User: What is the target, and where does the binder sit?
Target sequence: MKISSNLTGIAGAHYVSAILSQKGFIAMLTSRNTKGIDILVSSENSFKSVGIQIKANRDSRRKGWLLSKKDENIESENLIYCFVNLKANELPDVYIVPSQLVAKTLKEEYQIWLNTPGKKGQARNDNPMRMFFANDEQLNKWEIIENLII
Starting binder: QEEEEKFEKLMKKAKKDLKSAMEYYYDRFGEPTDDDLIALIKFIYEQYKDKLNGVDPFINYEEFKAEMLAKLK

Structure prediction before any mutation:
């Protein structure tokens, strides 16, 4: 069964919002025109807030999340990426990564690739695509978000 | 003529970006499935659609996708 990329993103955002709401936070889904922030999270006992950017994919096991060159320039102490892997018969996995680490990782990994000739010695051409691969130590680390609010 | 030349430059640049992005994808993850390929083409379209919408001749997503698939063959 094919699921549209729009529905994949919607599902990811709703899942993260539900988890944060279950944990007692105020999680507000933003409008489609709020670039870089899909969920705004706060609590009743604090004026602090955290912006969340959702990147979702489906059961692609070794497939990373597609990002762009723009993501290399998004660095904020209060902006967190939630990378969501939707699975057909299991609850989603969520990898929680600060935007500074995402930006740094994208820059470093892409520059290494761009400056490394291909297998036949060919030079690389620049392009706007980036890919992010989360590690298992980032799985379900909700405290990264919670510690910014509490 | 000026519009047509701008359109051709944008399409040429989009095709070059797709080829380079495919190379990057392949090195990081391996051969894309057909669904992965369509997702990459859609990604490139999203990078260029606003500029393409402002240029005559107009190209919609399905026509853009057909052009990109033809380039990869």
């Amino acid at each position: 069964m094919k699921i549209s990329s729009n529905l994949t993103g919607i599902a990811g955002a709703h899942y993260v919002s539900a988890i944060l709401s279950q944990k007692g936070f105020i999680a507000m889904l933003t409008s489609r025109n709020t670039k870089g922030i899909d969920i705004l999270v706060s609590s009743e006992n604090s004026f602090k807030s955290v912006g969340i950017q959702i990147k979702a994919n489906r059961d692609s096991r070794r497939k990373g999340w597609l990002l762009s060159k723009k993501d290399e320039n998004i660095e904020s102490e209060n902006l967190i990426y939630c990378f969501v892997n939707l699975k057909a018969n299991e609850l989603p996995d969520v990898y929680i990564v600060p935007s500074q680490l995402v930006a740094k990782t994208l820059k470093e990994e892409y520059q290494i690739w761009l400056n490394t000739p291909g297998k036949k010695g060919q030079a690389r051409n620049d392009n706007p695509m980036r890919m992010f691969f989360a590690n298992d130590e980032q799985l379900n680390k909700w405290e990264i978000i919670e510690n910014l609010i509490i | 003529q000026e519009e047509e030349e701008k359109f051709e430059k944008l399409m040429k640049k989009a095709k070059k970006d797709l080829k380079s992005a495919m190379e990057y994808y392949y090195d990081r993850f391996g051969e894309p499935t057909d669904d992965d390929l369509i997702a990459l083409i859609k990604f490139i379209y999203e990078q260029y659609k606003d500029k393409l919408n402002g240029v005559d001749p107009f190209i919609n997503y399905e026509e853009f996708k057909a052009e990109m698939l033809a380039k990869l063959k």

Reply: The target is a bacterial aspartate ammonia-lyase, or possibly one domain of it. Its site combines strand residues Leu66, Met129, Met131 and Phe133, helical Glu109, Tyr110 and Trp113, and a loop running through Arg124, Asn127 and Pro128. The 73-residue minibinder meets it with two helices. All structures and binding changes here are computed predictions, not observations.

User: With the starting binder as the baseline, does swapping its alanine 21 to arginine weaken or strengthen predicted binding?

Reply: It weakens predicted binding greatly. Ala21, on the first helix, nestles against the target's Asn127 and Met129. Arginine also reaches Pro128, but binder residues 17, 40 and 43 lose contacts, suggesting that its long, charged side chain crowds a tight spot.

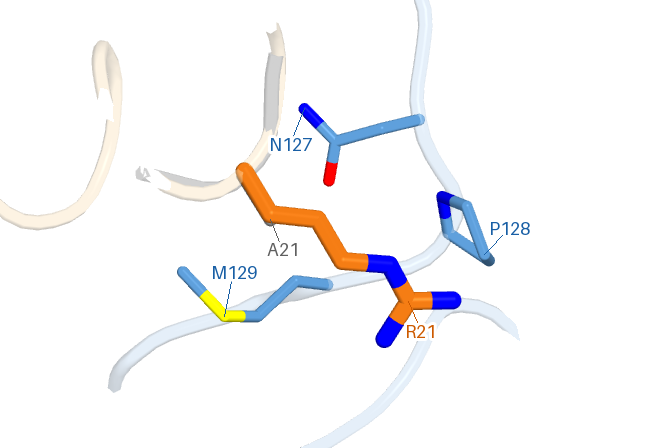
Alanine 21 to arginine beside target Asn127, Pro128 and Met129, with the old side chain gray, the new orange and target residues blue. In every panel, a dashed line is a polar contact in that particular model; the discussion ignores those that don't recur across predictions.

User: Would a variant with aspartate 17 to leucine, phenylalanine 29 to leucine and leucine 40 to methionine be expected to bind less well than the baseline?

Reply: No, about as well, by prediction. Leu17 adds the target's Asn127, Leu29 adds Met131, and Met40 keeps Leu66 and Met129. These nonpolar replacements preserve their positions' contacts, but bring no net gain and aren't kept.

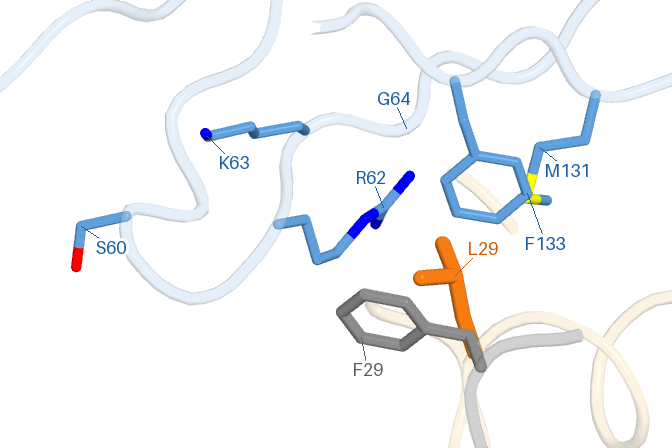
Phenylalanine 29 to leucine near target Arg62, Met131 and Phe133.

User: Compare lysine 42 to glutamate with the baseline: which is predicted to bind more tightly?

Reply: Neither; the predictions look equivalent. On the binder's second helix, Lys42 only grazes the target's Ser5, whereas glutamate hydrogen-bonds to it. Such a peripheral bond may merely replace one with water.

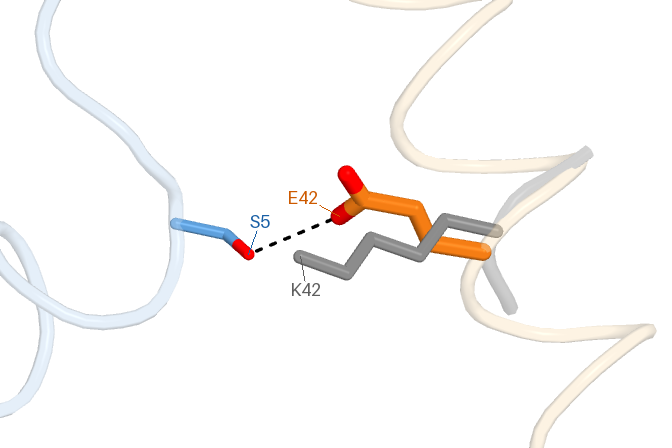
Lysine 42 to glutamate beside target Ser5.

User: Should I expect tyrosine 24 to valine to leave binding intact, or change it?

Reply: Expect a large change for the worse. The binder's Tyr24 lies against the target's Tyr110, Trp113, Met129, Arg130 and Met131. Valine retains only Trp113 and Met129, and binder Ser20 and Glu23 lose hydrogen bonds. It is probably too short to fill this largely hydrophobic patch.

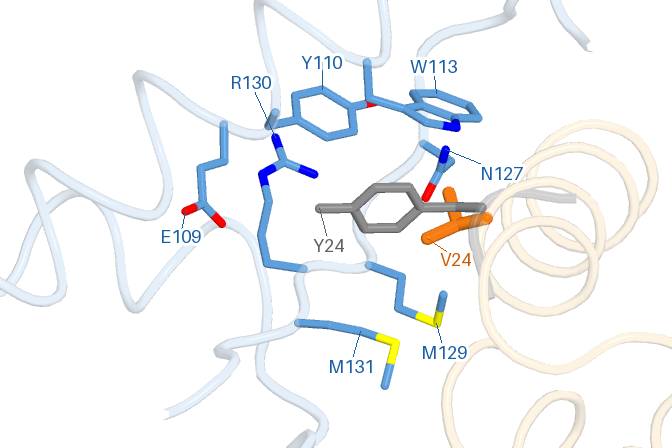
Tyrosine 24 to valine among target Tyr110, Trp113, Met129 and Met131.

User: Does aspartate 36 to serine weaken or strengthen the modelled binding?

Reply: Neither; predicted binding is steady. Neither side chain keeps a lasting hold on the target, so removing this second-helix charge seems immaterial.

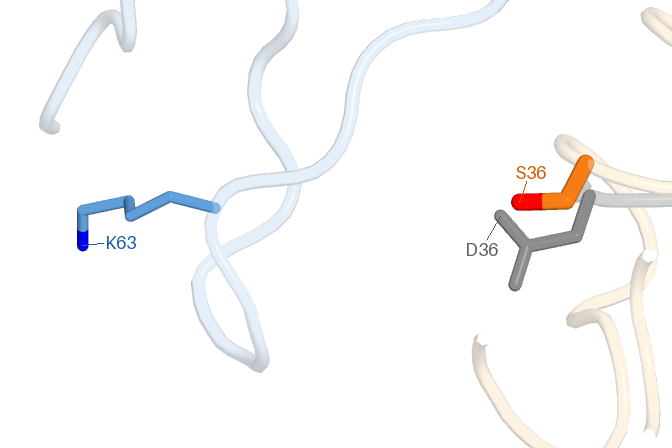
Aspartate 36 to serine near target Lys63.

User: Would the aspartate 17 to asparagine variant be predicted to bind less well?

Reply: Yes, its predicted binding is weaker. The binder's Asp17 rests on the target's Pro128, while asparagine only skims that loop. Leucine, also uncharged, kept that contact in a tolerated combination, so looser packing is a likelier cause than lost charge alone.

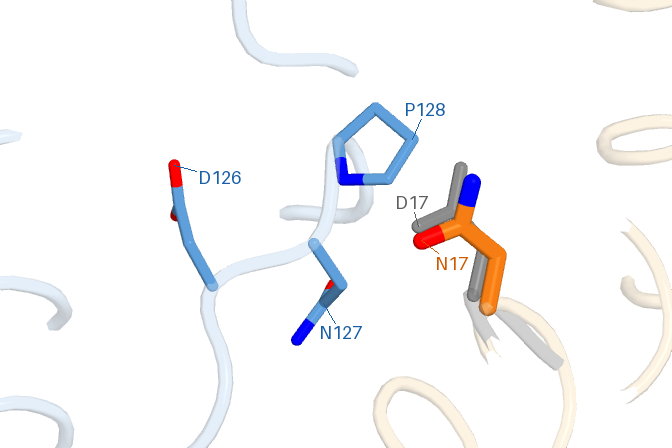
Aspartate 17 to asparagine beside target Asp126, Asn127 and Pro128.

User: Which is expected to bind more tightly, the baseline or a variant with glutamate 23 to tryptophan, arginine 28 to lysine and aspartate 35 to tryptophan?

Reply: The baseline, in the model. The binder's Glu23 forms a salt bridge with the target's Arg124 and a hydrogen bond with Gln122; tryptophan makes neither. Lys28 loses the bridge to target Glu109, while Trp35 gains contact with target Lys2. The broken charge pairs plausibly matter, but this trial can't apportion blame.

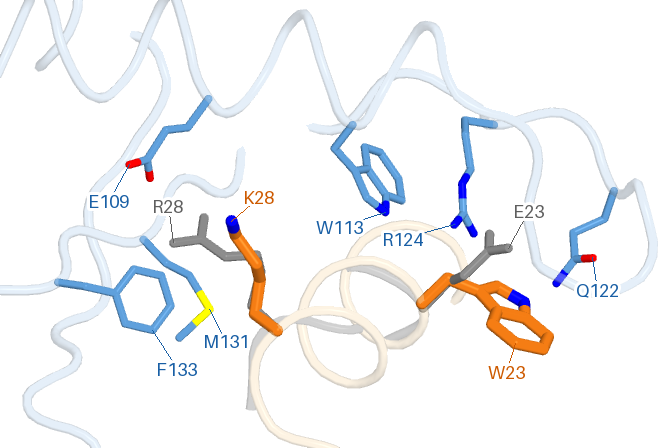
Glutamate 23 to tryptophan and arginine 28 to lysine near target Glu109, Gln122 and Arg124.

User: Should I expect tyrosine 24 to isoleucine to change binding?

Reply: No, expect it to stay intact. Unlike valine, isoleucine still reaches the target's Tyr110 and Met131. Binder Ser20 and Glu23 lose the same hydrogen bonds as before, so nonpolar reach probably explains the difference, and a ring seems optional. The baseline keeps tyrosine.

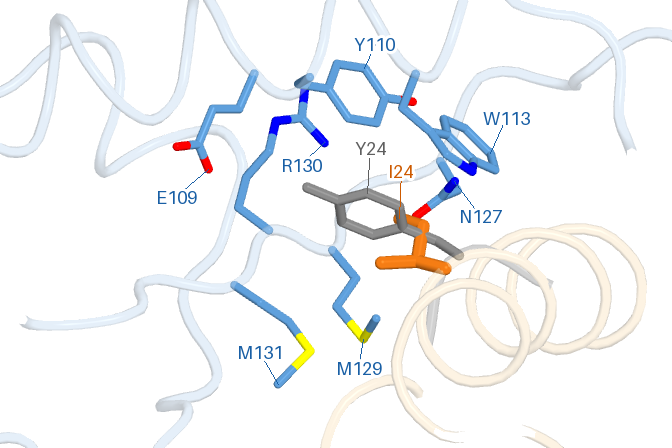
Tyrosine 24 to isoleucine among target Tyr110, Trp113, Met129 and Met131.

User: Do glutamate 23 to glutamine, tyrosine 24 to tryptophan and aspartate 36 to leucine together weaken or strengthen the computed binding?

Reply: They sharply weaken the predicted binding. Gln23 loses the links to the target's Arg124 and Gln122. Trp24 keeps most of tyrosine's partners, but binder Asp27 no longer lies against target Trp113. Leu36 makes no lasting contact. The missing charge, the bulkier ring or both could be responsible.

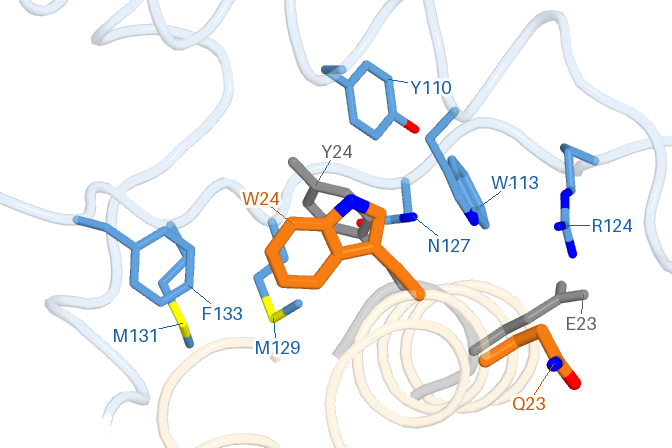
Tyrosine 24 to tryptophan and glutamate 23 to glutamine near target Tyr110, Trp113 and Arg124.

User: Would the phenylalanine 43 to leucine variant be expected to bind less well?

Reply: No, it is predicted to bind better, and becomes the baseline. On the binder's second helix, leucine keeps the target's Ser68 and Pro128 but gives up Met129. Contacts are lost elsewhere too, so they don't explain the gain; perhaps the smaller side chain seats more comfortably.

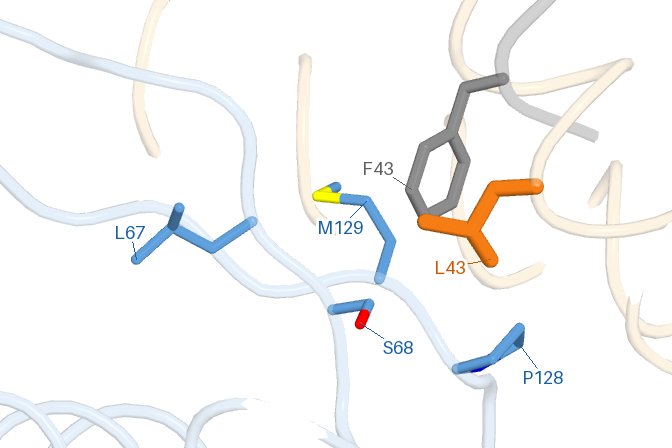
Phenylalanine 43 to leucine beside target Ser68, Pro128 and Met129.

User: Compare arginine 28 to lysine with this new baseline: which has the tighter predicted binding?

Reply: Neither, as modelled. Lysine drops the salt bridge to the target's Glu109, keeps Phe133 and adds Met131, while the binder's Phe29 backbone gains a hydrogen bond to target Arg62. The bridge appears replaceable, but arginine stays.

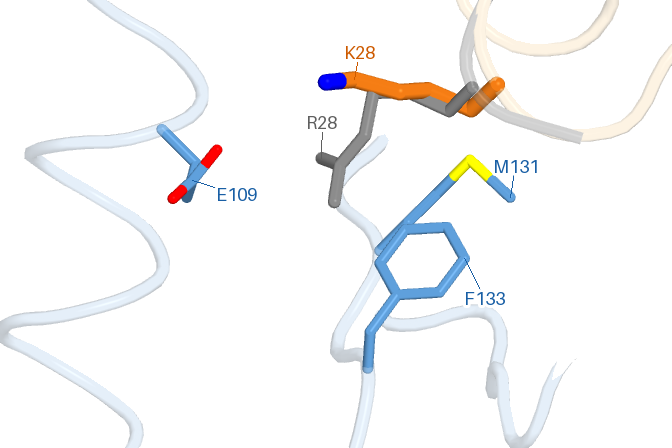
Arginine 28 to lysine near target Glu109, Met131 and Phe133.

User: Should I expect tyrosine 25 to histidine, phenylalanine 29 to valine and aspartate 36 to glutamate to change binding?

Reply: Yes, expect a change for the better; all three join the baseline. His25 keeps the target's Met129 but releases Met131, Val29 keeps Met131 and Phe133 but releases Arg62, and Glu36 has no steady partner. Binder Asp35 gains a salt bridge with target Lys2, and binder Leu40 and Leu43 meet target Leu66. Smaller side chains may let the second helix settle closer, though no single swap can be credited.

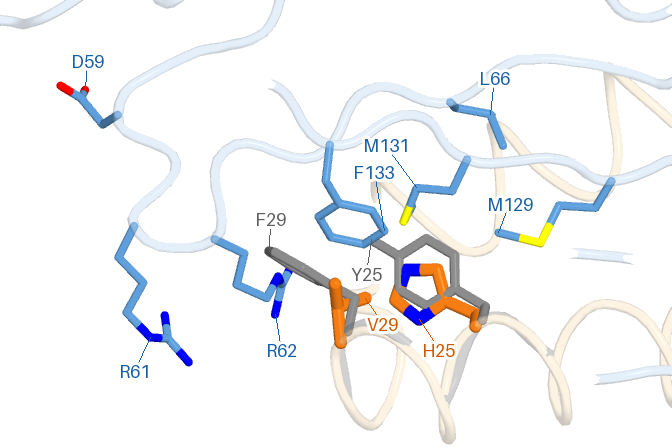
Phenylalanine 29 to valine and tyrosine 25 to histidine near target Met129, Met131 and Phe133.

User: On that baseline, does arginine 28 to lysine weaken or strengthen the modelled binding?

Reply: Neither; the prediction holds steady. This time lysine preserves the bridge to the target's Glu109, adds contact with Trp113, and bonds to Arg62 through its backbone. Either long, positive side chain seems to suit this spot.

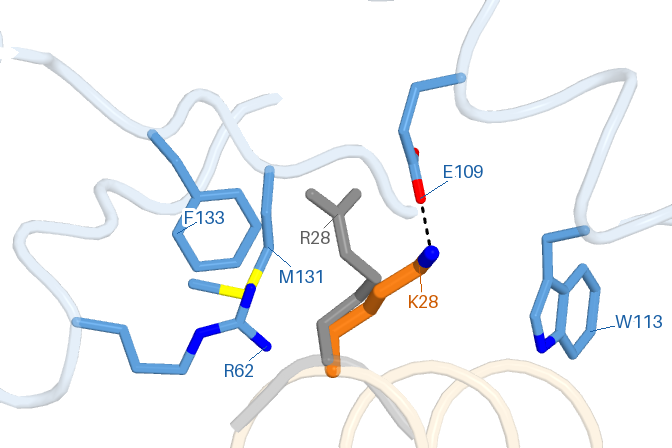
Arginine 28 to lysine near target Arg62, Glu109, Trp113 and Phe133.

User: Would a variant with methionine 11 to leucine, lysine 12 to glutamate and arginine 28 to lysine be predicted to bind less well?

Reply: No, about as well in the model. Binder positions 11 and 12 have no lasting target contact before or after, and Lys28 again pairs with the target's Glu109. None of these swaps is carried forward.

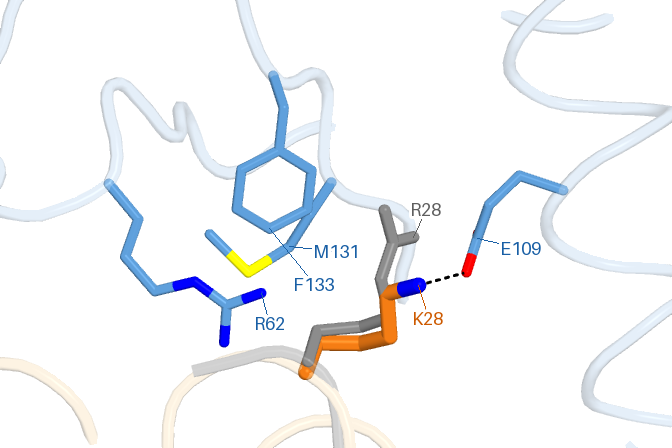
Arginine 28 to lysine near target Glu109 and Phe133.

User: Compare leucine 40 to glutamate with the baseline: which is predicted to bind more tightly?

Reply: The baseline has the stronger predicted binding. Glutamate still touches the target's Leu66 and Met129, but the binder's neighboring Leu43 loses both. Putting a charge against these greasy side chains probably costs hydration with nothing in return.

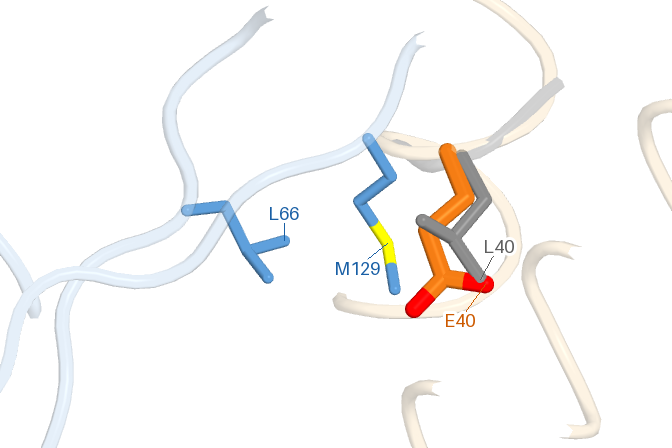
Leucine 40 to glutamate beside target Leu66 and Met129.

User: Should I expect tyrosine 24 to isoleucine, histidine 25 to alanine and valine 29 to tyrosine to change binding?

Reply: No, expect it to remain intact. Ile24 keeps the target's Tyr110 and Trp113 but loses Met129, which Ala25 still touches. Tyr29 spreads onto target Met129 and Arg130 and makes a backbone hydrogen bond to Arg62, while binder Arg28 loses Glu109 and Phe133. Gains and losses seem to cancel, and the baseline stands.

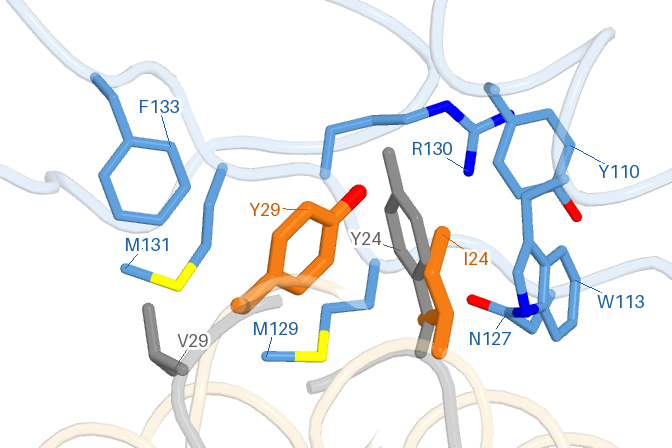
Tyrosine 24 to isoleucine and valine 29 to tyrosine near target Tyr110, Trp113, Met129 and Phe133.

User: Do alanine 21 to tyrosine, valine 29 to tyrosine and aspartate 35 to tryptophan weaken or strengthen the computed binding?

Reply: Predicted binding weakens greatly, and the binder shifts position. Tyr21 extends to the target's Leu66 and Arg130, Tyr29 hydrogen-bonds to Glu109, and Trp35 trades the Lys2 bridge for contact with Arg58. Binder Tyr24 and His25 both leave target Met129. Given the arginine result, bulk at position 21 is the leading suspect, though it isn't isolated here.

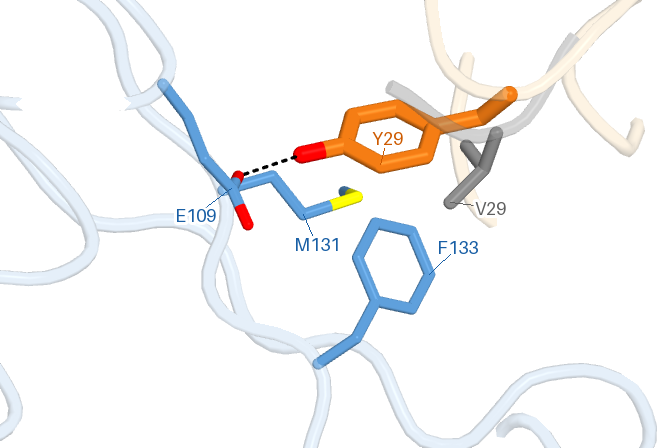
Valine 29 to tyrosine near target Glu109, Met131 and Phe133, with the old binder overlaid on the new pose.

User: Which design is best overall?

Reply: The one combining phenylalanine 43 to leucine, tyrosine 25 to histidine, phenylalanine 29 to valine and aspartate 36 to glutamate. It is predicted to bind better than the start, with a confidently modelled interface.
Final binder: QEEEEKFEKLMKKAKKDLKSAMEYHYDRVGEPTDDELIALIKLIYEQYKDKLNGVDPFINYEEFKAEMLAKLK

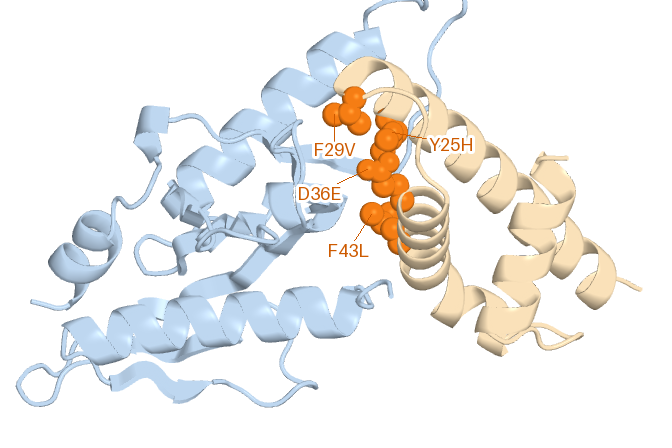
The whole final complex, with the target pale blue, the binder pale orange and side chains differing from the start as orange spheres.

User: So what does this target want from a binder?

Reply: The predictions favor well-fitted nonpolar packing bordered by charge pairs. Binder position 21 should stay small against the target's Asn127 and Met129, and position 24 needs enough reach for Tyr110 and Trp113, as tyrosine or isoleucine has. Leucines at 40 and 43 suit the target's Leu66, Pro128 and Met129. Binder His25 and Val29 are favored as part of a combination.

Around that core, the predictions support keeping binder Asp17 against target Pro128, binder Ser20 by target Asn127, and binder Glu23 and Asp27 facing target Arg124. Position 28 takes arginine or lysine near target Glu109. They argue against bulk at 21, valine at 24, asparagine at 17, an acidic residue at 40 and, less certainly, removing the charge at 23.